The target is glucose transporter subunit IIA of the Actinomycetes phosphotransferase system (PTS): MFGFAKKKVVVIPPIHGPLLPLSSVNDAVFSSGMMGEGFAVEPDGFGEVVAPVSGKLVTVFKTGHAFAIKTPEGLEVLVHIGLDTVEMGGRGFAAHKASGENVVQGEKLITVDFDAVRAAGYDPVTLVVFTNKKCVDHVELNAGKATVFLN

The starting design is a 69-residue minibinder: MYPRARRRLYPFRTEAEARAFAEGEARRLYPDAEITVEAIADAPPDPDLELIVMVIPGVRYVVRVRLPR

Backbone model:
Amino acid sequence: MFGFAKKKVVVIPPIHGPLLPLSSVNDAVFSSGMMGEGFAVEPDGFGEVVAPVSGKLVTVFKTGHAFAIKTPEGLEVLVHIGLDTVEMGGRGFAAHKASGENVVQGEKLITVDFDAVRAAGYDPVTLVVFTNKKCVDHVELNAGKATVFLN
Amino acid sequence: MYPRARRRLYPFRTEAEARAFAEGEARRLYPDAEITVEAIADAPPDPDLELIVMVIPGVRYVVRVRLPR
Repeated sequence: MFGFAKKKVVVIPPIHGPLLPLSSVNDAVFSSGMMGEGFAVEPDGFGEVVAPVSGKLVTVFKTGHAFAIKTPEGLEVLVHIGLDTVEMGGRGFAAHKASGENVVQGEKLITVDFDAVRAAGYDPVTLVVFTNKKCVDHVELNAGKATVFLN
Repeated sequence: MYPRARRRLYPFRTEAEARAFAEGEARRLYPDAEITVEAIADAPPDPDLELIVMVIPGVRYVVRVRLPR
């Protein structure tokens, strides 16, 4: 009779920097929400990119500019490092993990040279997107992290 | 903002929708851009396009906008 409390997943930022609304990024596919809810981070330090959640690393692109993790709760989390950075062809990106590996929240996954990203003329803003939209009830941003409430 | 992104990808289910957007709104928004309509089956490999296709059901066409610089 009593409903279940909504399951939730705590998501930490994958890089250091101020959090921004996903709607503020200069890429309509992401900013419109068609890929899912999420948030962005403006990198302000060296480019140690960490796992925002624990789970299985289902995708790491050869270019190193994006990866996706599936949590035990079934949330799919995409991290996309910079805008249009796939065009760098892997320059400035070094992945330390491969698809299929399990990762722990906070574990170092990718090293990014954000100075090289900026010098090449790309926006370094880094996106965290919850791509399995049917599973997401809503997202709360508080105290420098996100809480994703699942359906 | 246009100046920070070198390209935009706009996904569509049908060619007619893609061409209408490319010839209409995209040309108005990006008057100096190279704009192409591509069937996904014919598009060159692009990991970001692959992500879009995986997440958004039924996408068969993309309008690619390539900004100067």

The binder's second helix lies on a hydrophobic target patch that includes Val29, Met34, Met35, Phe61 and Leu78, with binder Asp48 hydrogen-bonding to target His65 and His80. Nearby, binder arginines meet the target's Asn26, Asp84 and Glu87. All structures and binding changes here are computed, not measured. Mutations are in the binder, and each mutant is compared with the reference, the best design so far.

Binder Arg6, in a loop, hydrogen-bonds to target Asp84 and Ala120 and rests against Tyr122. In which direction does p.Arg6Val push binding?

Prediction: Nowhere; it stays about level. Valine only grazes Asp84, and binder Arg8 loses its hydrogen bond to target Asn26, so these contacts appear dispensable here.

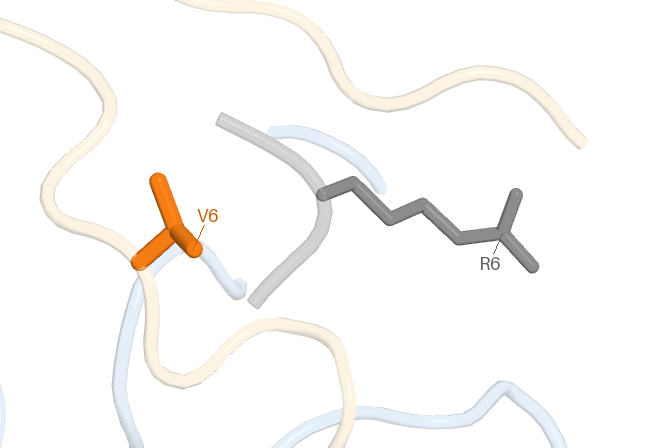
Close-up of p.Arg6Val, with the old binder overlaid on the new pose (old side chain gray, new orange; target residues, blue elsewhere, are too distant to draw). In every panel, a dashed line is a polar contact in that particular model; some don't hold up in repeat predictions, and the text doesn't count them.

Binder Leu51, in the second helix, sits against target Phe61 and Leu78. Does p.Leu51Phe hold the target more tightly?

Prediction: Seemingly not; its grip loosens sharply. No reliable binding arrangement emerges, perhaps because the rigid ring cannot fit leucine's space. The starting design remains the reference.

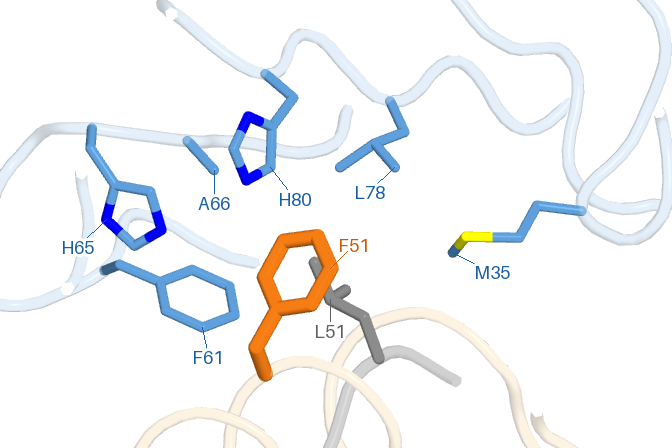
p.Leu51Phe among target Phe61, Leu78 and His80.

In the same helix, binder Pro47 touches target Phe61, His65 and Val86. Would a mutant combining p.Pro47Ala and p.Leu51Ile beat the reference?

Prediction: Most likely, yes, and it becomes the reference. Ala47 touches only Phe61, while Ile51 keeps both of leucine's partners. Binder Arg8 gains a hydrogen bond to the target's Asn26 backbone, though Arg6 and Arg7 lose contacts. The helix may seat better, but neither mutation can be credited alone.

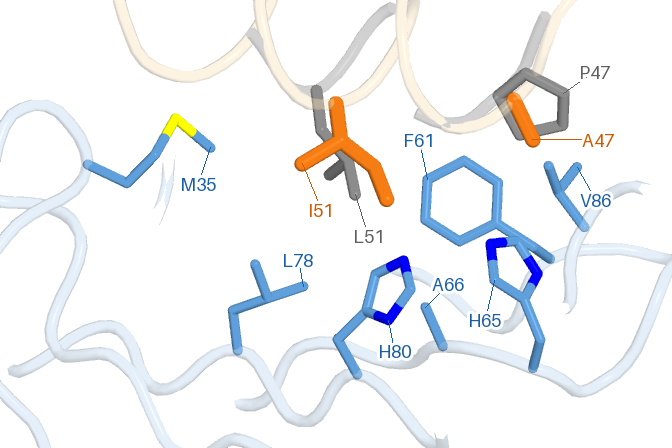
p.Pro47Ala and p.Leu51Ile near target Phe61, His65, Leu78 and Val86.

Two binder loop residues come next: Arg4 forms a salt bridge with target Glu87 and lies along Ala120 to Tyr122, while Ile56 covers target Met34 and Met35. Does pairing p.Arg4Glu with p.Ile56Lys improve binding, or is it a liability?

Prediction: It's a severe liability, with no dependable pose. Charge repulsion at Glu87, a charge on the methionines, or both could be responsible.

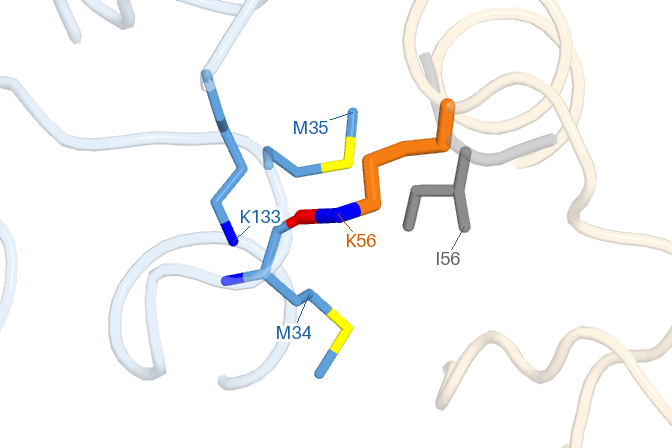
p.Ile56Lys beside target Met34, Met35 and Lys133.

Binder Arg6 now only brushes target Asn26 and Asp84. Does p.Arg6Leu enhance binding?

Prediction: No, binding is essentially unaltered. Leucine skims target Asp84 and Gly121, and binder Arg7 settles against Glu87. One marginal contact seems to replace another, and the reference stands.

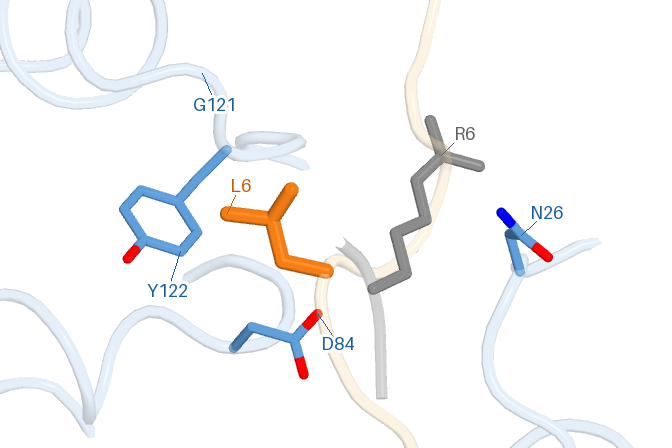
p.Arg6Leu near target Asn26, Asp84, Gly121 and Tyr122.

Binder Tyr2, in the opening loop, has no lasting contact with the target. Which way does p.Tyr2Leu move binding?

Prediction: Neither way, so it is not kept. Leucine finds no partner either, which probably explains the indifference. Elsewhere, binder Arg7 and Arg66 gain contacts while Arg8 loses one.

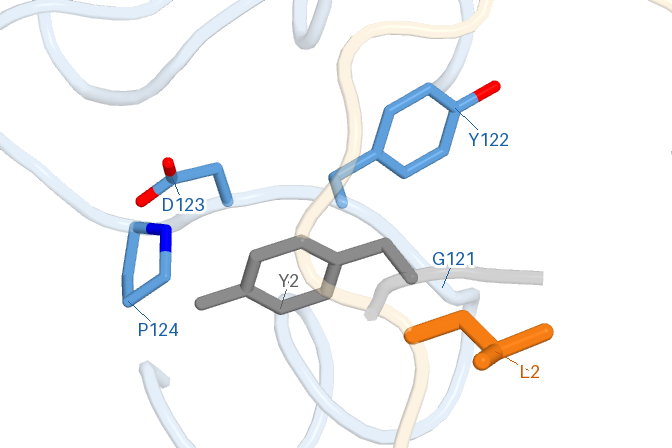
p.Tyr2Leu near target Gly121 to Pro124.

Binder Arg8, on the first strand, leans on target Asn26 and hydrogen-bonds to its side chain and backbone. Does p.Arg8Tyr grip more tightly?

Prediction: Seemingly yes, and this mutant becomes the reference. Tyrosine keeps a hydrogen bond to Asn26 and lies against both Asn26 and Asp27. Binder Arg7 regains a backbone hydrogen bond to target Asp84, and Arg66 bridges to Glu87. The ring plausibly offers a broader, firmer surface for this target loop.

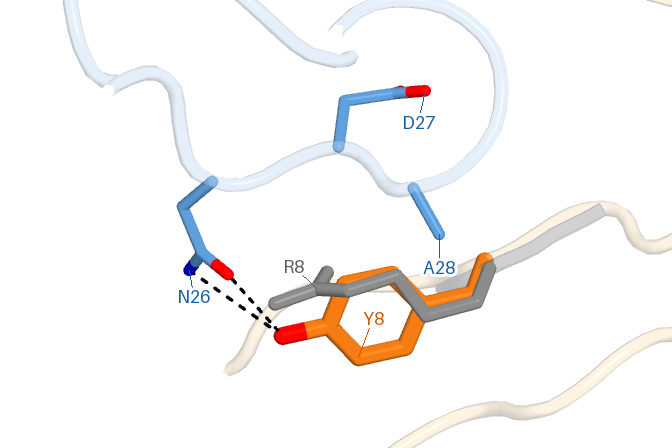
p.Arg8Tyr beside target Asn26, Asp27 and Ala28.

Binder Glu50, in the second helix, makes only glancing contact with target Phe61. If built, would p.Glu50Leu outdo the reference?

Prediction: Probably not; it would fall far short. No trustworthy pose is found, a loss that so slight a contact does not explain.

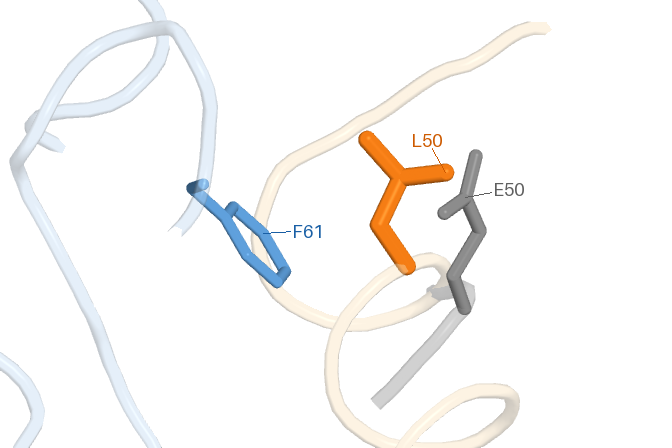
p.Glu50Leu beside target Phe61.

Binder Arg66, on the third strand, forms a salt bridge with target Glu87. Is p.Arg66Phe an improvement or a liability?

Prediction: It's a liability. Phenylalanine makes no persistent target contact, and the lost charge pairing is the likely cost.

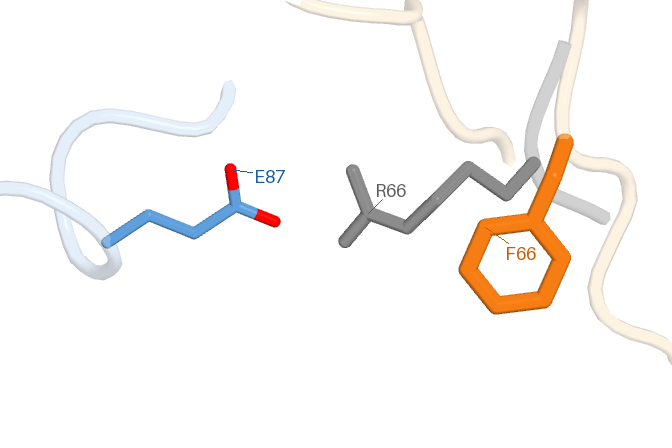
p.Arg66Phe near target Glu87.

In the current reference, binder Arg6 forms salt bridges with target Asp27 and Asp84, hydrogen-bonds to the Asn26 backbone and touches Leu83. Does p.Arg6Glu enhance binding?

Prediction: No, it greatly reduces binding, leaving the pose uncertain. Uncharged residues were tolerated here in earlier references, so repulsion from the target's aspartates is a likely cause.

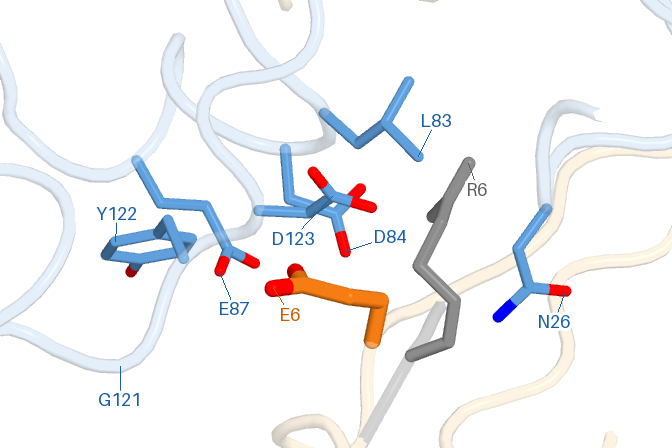
p.Arg6Glu overlaid on the earlier pose, near target Asn26, Asp84 and Glu87.

Binder Ile51 rests on target Phe61 and Leu78, and Ile56 on the two methionines. Where do p.Ile51Tyr and p.Ile56Met together push binding?

Prediction: Steeply downward, with no convincing pose. Tyrosine may crowd the site as phenylalanine seemed to, though the mutation at 56 could contribute.

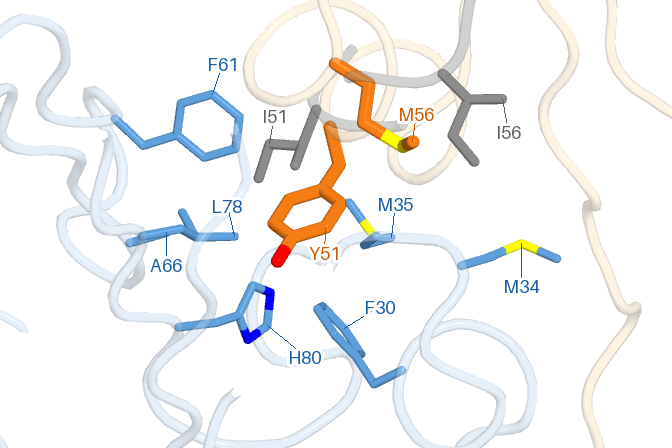
p.Ile51Tyr and p.Ile56Met among target Met34, Met35, Phe61 and Leu78.

Binder Ile52, in the second helix, contacts target Val29 and Met35, while Arg66 pairs with Glu87. Does a mutant with p.Ile52Asn and p.Arg66Asp hold on more tightly?

Prediction: Seemingly not; its grip is far looser and its placement unresolved. A polar group on the hydrophobic patch and an acid facing Glu87 are both plausible causes.

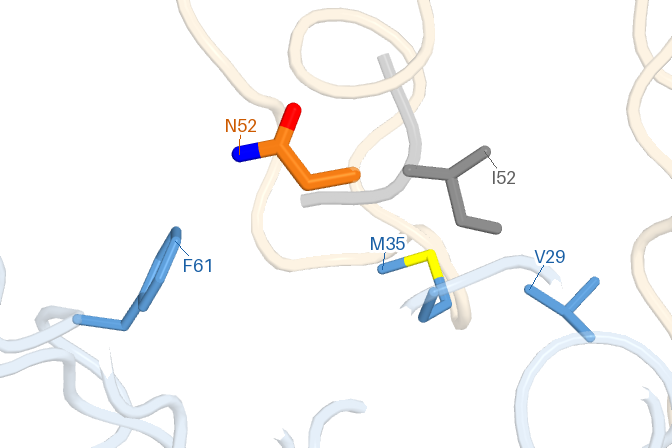
p.Ile52Asn overlaid on the earlier pose, near target Val29, Met35 and Phe61.

Binder Glu23, in the first helix, has no steady target partner; Val55, in the second, nestles against target Met35 and Thr131. Would p.Glu23Arg with p.Val55Leu beat the reference?

Prediction: Probably not; it would trail badly, and no reliable pose appears. Leucine may be too large, but an effect of the charge reversal cannot be excluded.

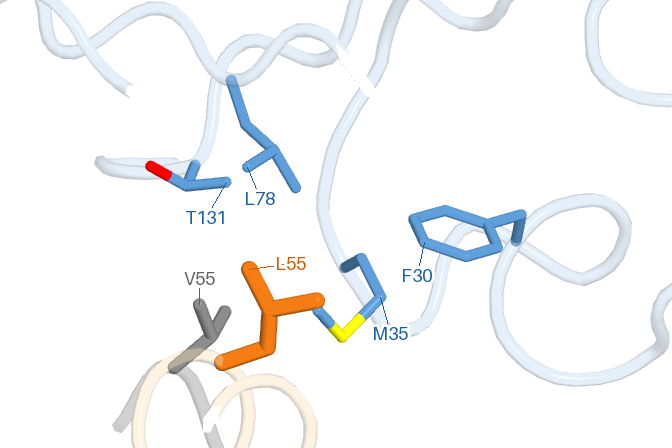
p.Val55Leu overlaid on the earlier pose, near target Met35, Leu78 and Thr131.

Return to binder Ile51, against target Phe61 and Leu78. Does p.Ile51Met help binding or hinder it?

Prediction: It hinders it greatly. Methionine keeps both partners and also reaches target Met35 and His80, so extra contacts need not mean a better fit. A long, flexible chain may suit this space less well than a compact, branched one.

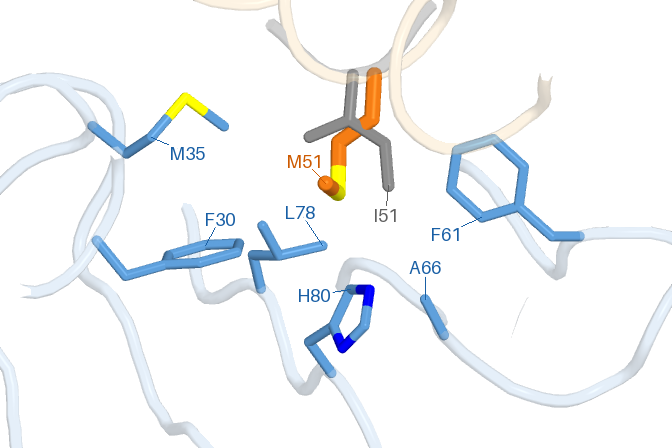
p.Ile51Met among target Met35, Phe61, Leu78 and His80.

A smaller side chain can also face those two partners of Ile51. Does p.Ile51Ala enhance binding?

Prediction: No, it reduces binding drastically, and no credible pose remains. A lone methyl group probably leaves the space underfilled.

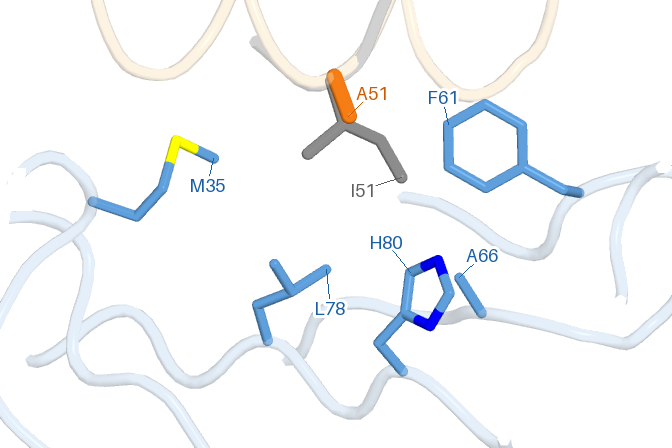
p.Ile51Ala overlaid on the earlier pose, near target Phe61 and Leu78.

Binder Arg6 still engages target Asn26, Asp27, Leu83 and Asp84. In which direction does p.Arg6Lys push binding?

Prediction: Strongly upward, making this the new reference. Lysine keeps the Asp84 salt bridge and the hydrogen bond to the Asn26 backbone, and now lies against Asn26. The Asp27 and Leu83 contacts go, as does binder Arg7's backbone bond to Asp84. The smaller charged tip may fit better, though the contacts alone do not explain so large a gain.

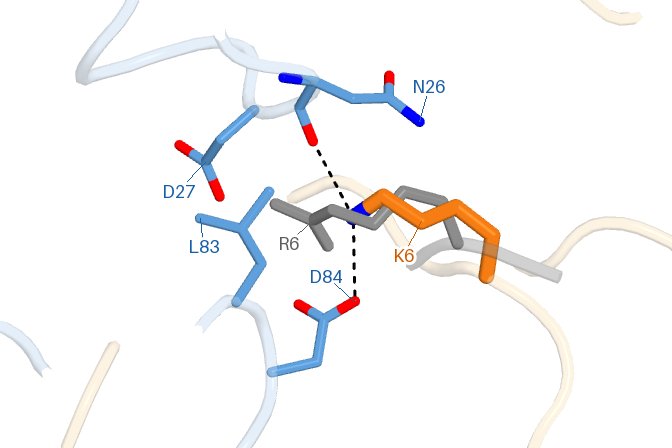
p.Arg6Lys among target Asn26, Asp27, Leu83 and Asp84.

Binder Val55 remains against target Met35 and Thr131. Does p.Val55Tyr hold the target more tightly?

Prediction: Seemingly not; its grip weakens greatly. Tyrosine adds target Leu78, and binder Tyr2 and Arg7 gain contacts, but Lys6 loses its hydrogen bond and salt bridge, and Ile52 leaves Met35. The bulky ring probably displaces the binder.

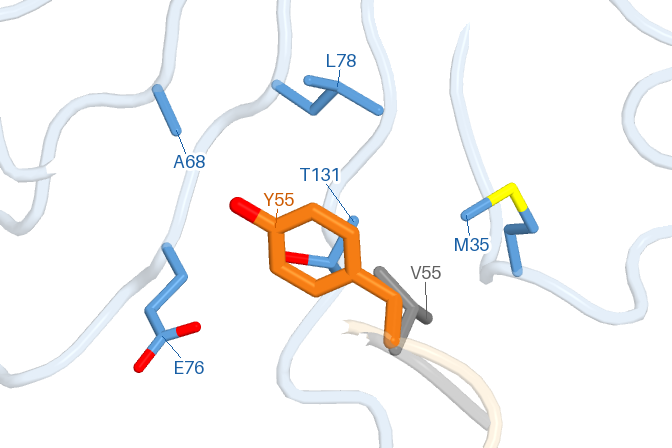
p.Val55Tyr among target Met35, Leu78 and Thr131.

The best design carries p.Arg6Lys, p.Arg8Tyr, p.Pro47Ala and p.Leu51Ile. It is predicted to bind far better than the start, through a confidently modelled interface.

Its sequence is: MYPRAKRYLYPFRTEAEARAFAEGEARRLYPDAEITVEAIADAPPDADLEIIVMVIPGVRYVVRVRLPR

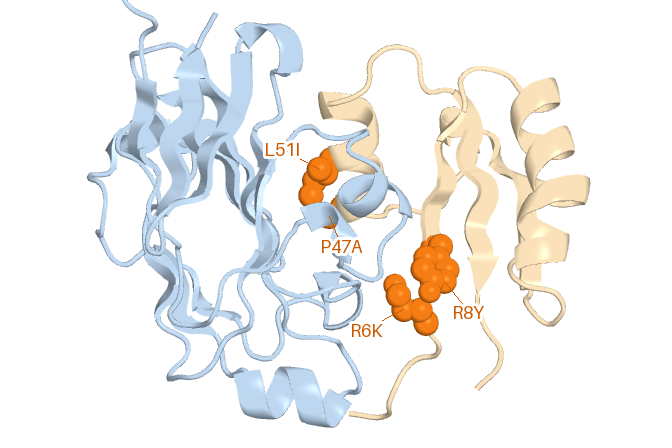
The final complex, with the target pale blue, the binder pale orange and the mutated side chains as orange spheres.

For the target's hydrophobic patch, the predictions favor compact, branched side chains: Ile51 (or leucine) on Phe61 and Leu78, Ile52 on Val29 and Met35, Val55 on Met35 and Thr131, and Ile56 on Met34 and Met35. Positions 52 and 56 were changed only alongside others, so their needs are less certain. Ala47 is favored in company with Ile51, and Asp48 keeps its bonds to target His65 and His80 but was never varied.

At the polar edge, the predictions favor Lys6 at target Asn26 and Asp84, Tyr8 against Asn26, and Arg66 facing Glu87, with binder Arg4 and Arg7 adding salt bridges. They argue against acids facing this acidic edge, rings at 51, 55 or 66, methionine or alanine at 51, and leucine at 50.